The target is a NUDIX domain-containing protein from Candidatus Nitrosocosmicus sp. SS. Its binding site combines strands rich in hydrophobic residues with neighboring loops that carry tyrosines and acidic side chains.

Target sequence: MSGFMGEESLMSIENTTSLKLVVTAILRHQSKILILKRSSKTKSMQNKWGCISGYLESYEDPLTRALTEIIEETGIGFEQVILQKILYPIQVEYEGKVTFVIQPFCFSSKVSSITLNWEHVEFRWIDIFDIKLYDLVPKLDELINCCFK

Starting sequence of the 71-residue minibinder: MAELRFPDPRRGKTYVAEFDPDRDDANDVIARLLLAFKEQNPEPPTIPEYEELMREWRAAAEESVRRERAR

All structures and binding effects described here were computed, not measured. Each round applied one or two swaps to the binder, always beginning from the best design so far.

## Round 1: R32P and Y50M

Arg32, in the binder's first helix, contacted target Ile13, Glu14, Asn15, Thr17 and Leu19. Tyr50, in its second helix, lay against target Ile86 and Phe105 and hydrogen-bonded to Asp61 and the Leu63 backbone. The pair brought a predicted loss. Proline kept only target Leu19, methionine only Ile86, and the binder shifted. Lost contacts or proline's strain on the helix could have been responsible.

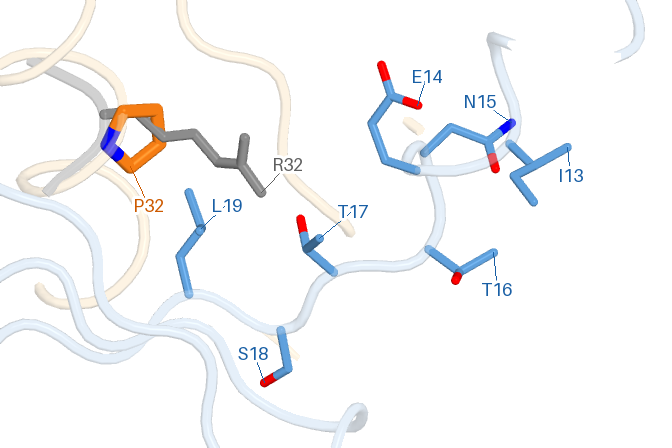
R32P beside target Ile13 to Leu19, with the old side chain gray, the new one orange and target residues blue. Throughout, dashed lines are the polar contacts of just the one model drawn; the description keeps to bonds found in a majority of the models.

## Round 2: L34H and Y50N

Leu34, in the binder's first helix, touched target Gln103, while binder Tyr50 reached target Asp61, Leu63, Ile86 and Phe105. The swaps were computed to be strongly unfavorable. The binder could not be placed reliably, leaving its contacts unknown. Both new side chains were more polar, which may have undermined hydrophobic packing.

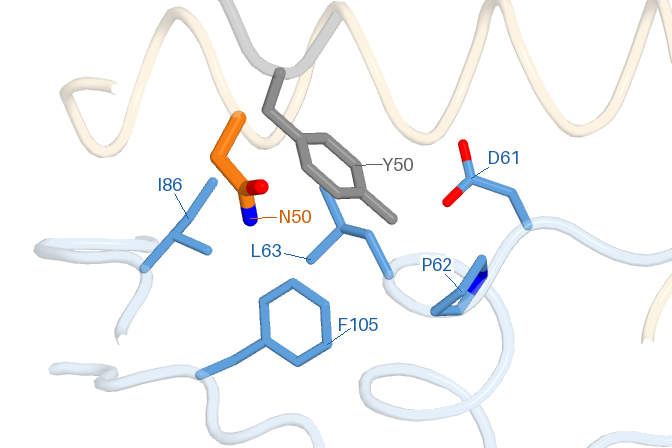
Y50N overlaid on the earlier pose, with target Asp61, Leu63, Ile86 and Phe105.

## Round 3: A31D and K38E

On the binder's first helix, Ala31 sat against target Leu19, Leu21 and Val101, and Lys38 lay along target Tyr88 and hydrogen-bonded to the Pro89 backbone. The modelled interaction got much weaker. No dependable pose emerged. Burying aspartate among hydrophobic residues is costly, and glutamate cannot donate lysine's hydrogen bond, so either swap could explain the result.

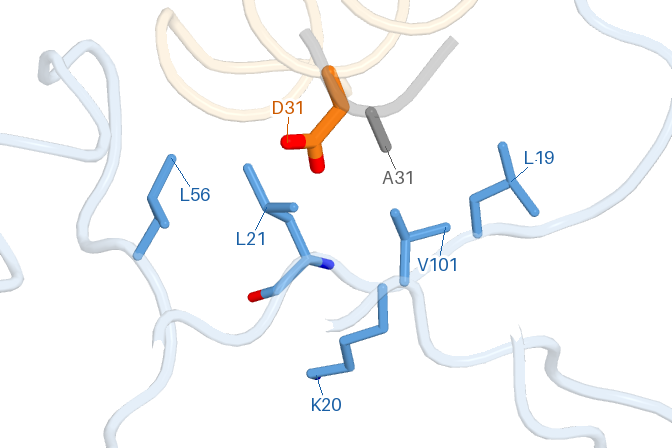
A31D overlaid on the earlier pose, with target Leu19, Leu21 and Val101.

## Round 4: R5G and L33E

Arg5, in the binder's first strand, grazed target Leu10, and Leu33, in its first helix, rested on target Ile13. A large predicted loss followed. Neither new residue held a stable target contact, and the binder moved, losing its second strand's hydrogen bonds to target Glu8 and Ser9. A flexible glycine or a charge in place of leucine may have unsettled the binder's own fold.

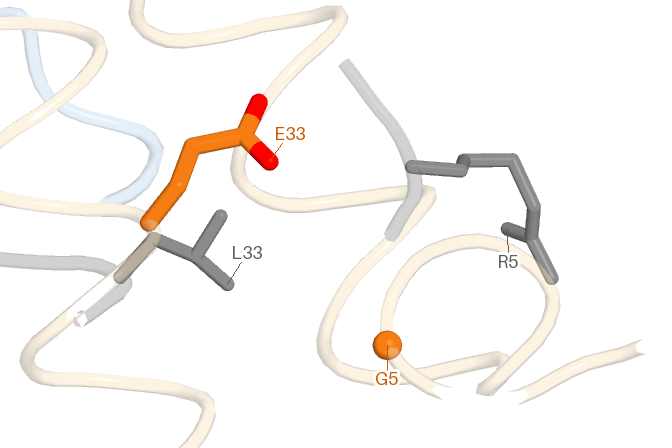
R5G and L33E, with the old binder overlaid on the new pose and no target residue near enough to draw.

## Round 5: Y15K and V16A

In the binder's second strand, Tyr15 touched target Met11 and Ile13, while Val16 paired with their backbones and touched target Leu10. These swaps were computed to be unfavorable. Both positions lost steady contact as the pose changed. Lysine and alanine favor strands less than the residues they replaced, which may have loosened the pairing.

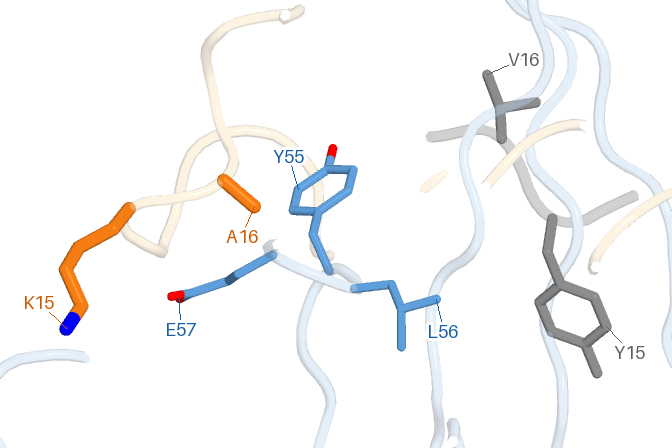
Y15K and V16A, with the old binder overlaid on the new pose near target Tyr55, Leu56 and Glu57.

## Round 6: F37A

Phe37, in the binder's first helix, leaned on target Tyr88. The swap produced a predicted gain and was carried forward. Alanine only brushed Tyr88, and the binder repositioned, adding second-helix contacts with target Gln84 and Tyr59 while giving up hydrogen bonds to Glu8 and Ser9. Removing the ring may have let the helices settle more comfortably.

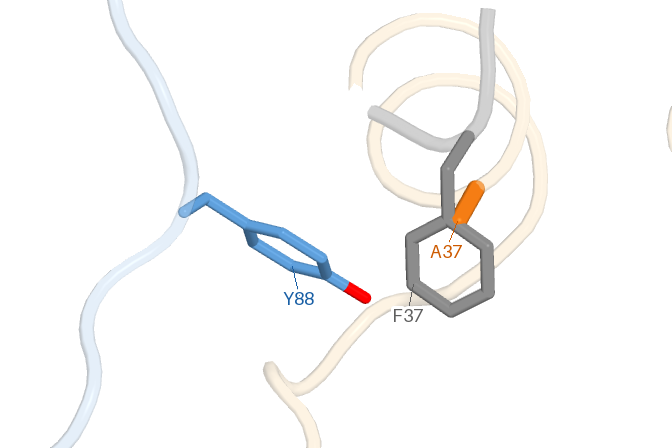
F37A beside target Tyr88.

## Round 7: I47V

Ile47, in the binder's second helix, covered target Leu83, Gln84 and Ile86. With valine, the modelled interaction got weaker. The Gln84 contact disappeared, as did hydrogen bonds elsewhere to target Tyr88 and Asp61. One carbon shorter, valine probably fitted this patch less well.

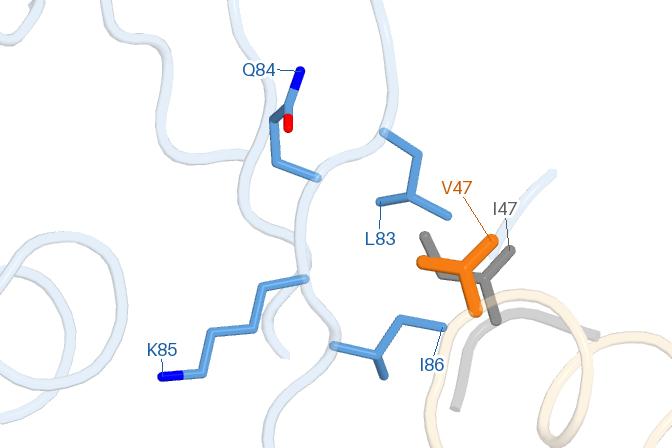
I47V against target Leu83 to Ile86.

## Round 8: I47M and E62Y

Binder Ile47 touched target Leu83, Gln84 and Ile86, and Glu62, farther along the same helix, touched target Tyr59. The result was a predicted loss. The new tyrosine still met Tyr59, but methionine, like valine, missed Gln84. Isoleucine's shape may matter here, although the effects of the two swaps could not be separated.

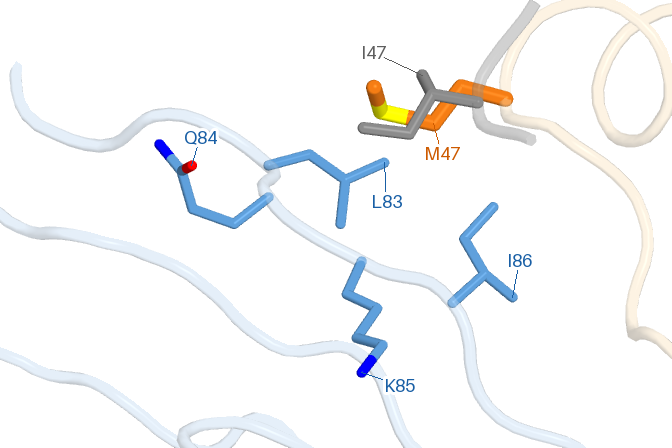
I47M against target Leu83 to Ile86.

## Round 9: N27D and L35Q

In the binder's first helix, Asn27 touched target Leu56 and hydrogen-bonded to the Glu57 backbone, while Leu35 rested on target Gln91 and Val101. The combination was computed to be highly unfavorable. It yielded no trustworthy pose. Aspartate may have been repelled by the acidic target loop, or glutamine may have been too polar for Val101.

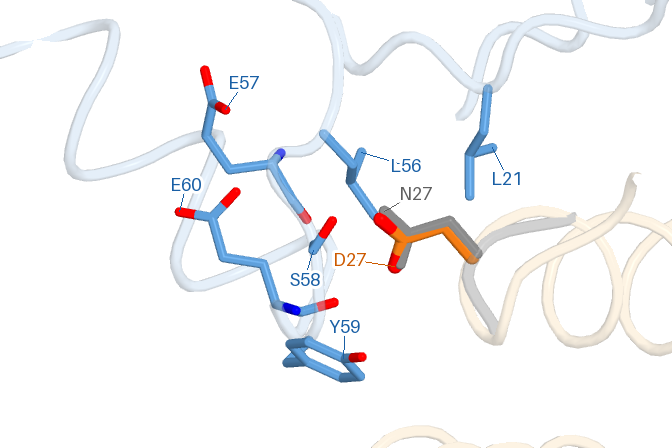
N27D overlaid on the earlier pose, with target Leu21 and Leu56 to Glu60.

## Round 10: R32K

By now, binder Arg32 packed only against target Leu19. Lysine left the modelled interaction essentially unchanged and was not adopted. It made the same contact, suggesting that either long, positively charged side chain could serve.

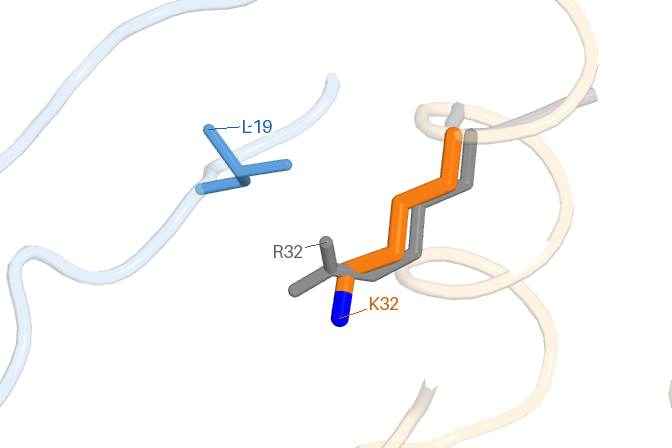
R32K beside target Leu19.

## Round 11: L35I and P44I

Binder Leu35 met target Gln91 and Val101, and Pro44, in the loop between the binder's helices, met target Leu87 and Tyr88. The predicted loss was large. Both isoleucines kept those partners, and the one in the loop added target Lys85, so local contacts did not explain it. Hydrogen bonds to target Tyr88 and Asp61 vanished elsewhere, perhaps reflecting a looser loop or altered helix packing.

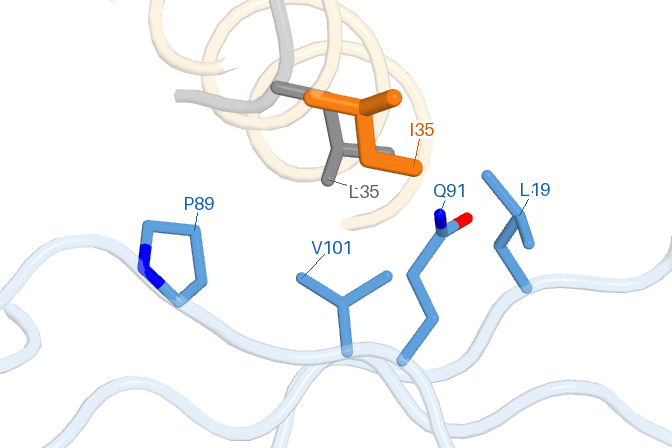
L35I among target Leu19, Pro89, Gln91 and Val101.

## Round 12: D28S and L34F

Both first-helix residues made only glancing contacts, binder Asp28 with target Leu19 and binder Leu34 with target Leu21, Pro89 and Gln103. The modelled interaction got stronger, and both swaps entered the best design so far. Serine grazed target Leu21, phenylalanine settled against Tyr88 and Pro89, and binder Asn27 gained a hydrogen bond to the target Glu60 backbone. The added packing, the removal of a negative charge, or both may have helped.

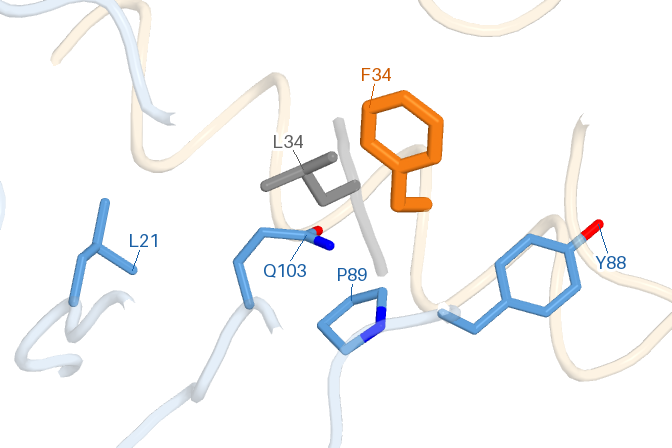
L34F among target Leu21, Tyr88, Pro89 and Gln103.

## Round 13: E18R and F34N

Glu18, in the binder's second strand, had no lasting target contact, while binder Phe34 lay against target Tyr88 and Pro89. The pair was computed to be about neutral and was not kept. Arginine skimmed target Glu14, and asparagine retained Pro89 while hydrogen-bonding to Gln103. That bond may have offset the missing ring.

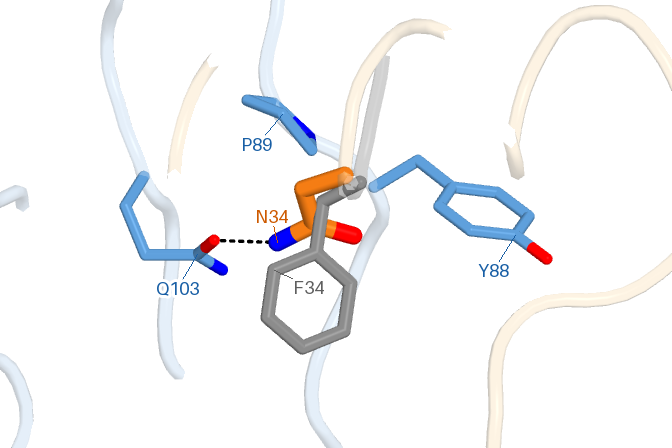
F34N beside target Tyr88, Pro89 and Gln103.

## Round 14: Y50V

Binder Tyr50 spanned target Ile86 and Phe105. Swapping it gave a predicted loss. Valine touched only Ile86, as methionine had in round 1, suggesting that the aromatic ring's reach to Phe105 was useful.

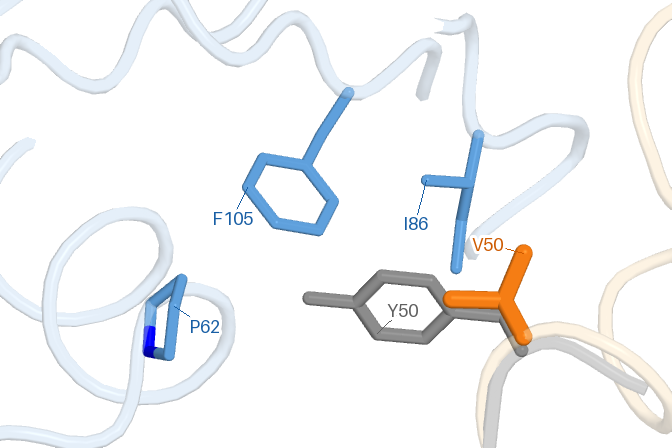
Y50V near target Pro62, Ile86 and Phe105.

## Round 15: R11F and L35M

Arg11, in a binder loop, hydrogen-bonded to target Tyr88, and binder Leu35 touched target Pro89, Gln91 and Val101. Together the swaps were computed to be unfavorable. Phenylalanine found no stable partner, methionine kept only Pro89, and the binder shifted, breaking the hydrogen bond from its Lys38 to the target backbone. Either the lost arginine bond or the thinner packing could have contributed.

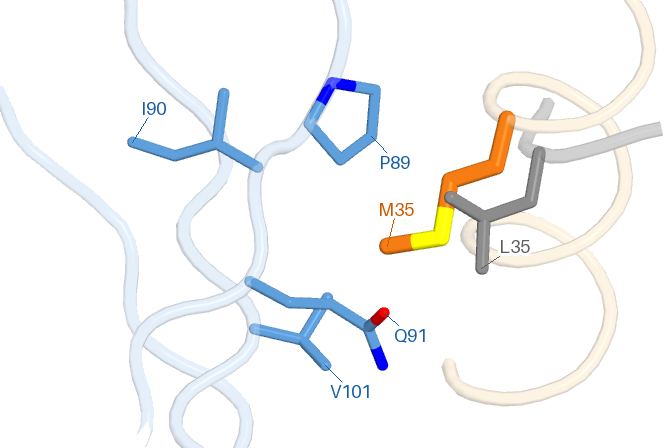
L35M, with the old binder overlaid on the new pose near target Pro89, Gln91 and Val101.

## Round 16: K38I

Binder Lys38 ran along target Tyr88 and hydrogen-bonded to the Pro89 backbone. This single swap made the modelled interaction far weaker. As in round 3, the binder could not be confidently positioned. Neither isoleucine nor glutamate has lysine's reach or its amino group, which suggests that these features helped anchor the helix.

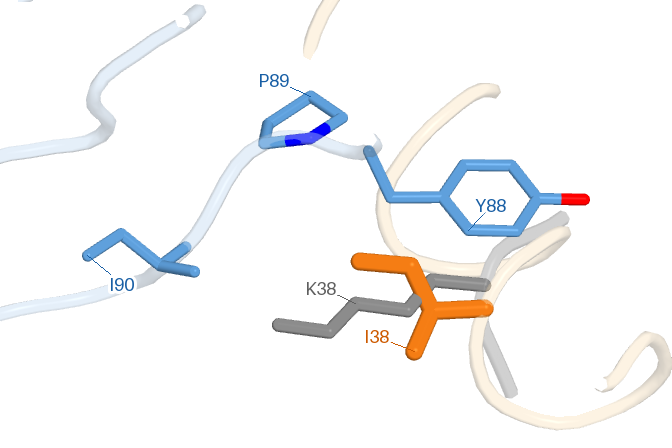
K38I overlaid on the earlier pose, with target Tyr88, Pro89 and Ile90.

## The resulting design

The overall best design came from round 12 and carried D28S, L34F and F37A. It showed a large predicted gain over the start and a confidently modelled interface.

Final sequence: MAELRFPDPRRGKTYVAEFDPDRDDANSVIARLFLAAKEQNPEPPTIPEYEELMREWRAAAEESVRRERAR

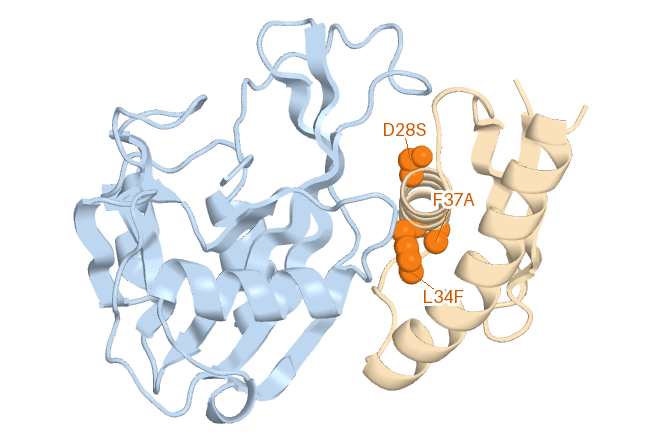
The final complex, with the target pale blue, the binder pale orange and the side chains changed by D28S, L34F and F37A as orange spheres.

## What this target wants

The predictions favor a binder that surrounds target Tyr88 and Pro89. On the binder, this means lysine at 38 for packing and a hydrogen bond to the target backbone, a small residue at 37, and phenylalanine at 34, although asparagine appeared tolerated there. Along the target strands, they favor binder Ile47 against Leu83, Gln84 and Ile86, and binder Tyr50 reaching Ile86 and Phe105. Binder position 32 accepted arginine or lysine against target Leu19.

Paired swaps give less certain support for keeping binder Leu35 against target Val101, binder Asn27 beside the acidic loop, and binder Arg11 and Pro44 at target Tyr88. The predictions argue against removing the lysine at 38, restoring the ring at 37, or shortening the side chains at 47 and 50. More tentatively, they also disfavor adding negative charge to the first helix.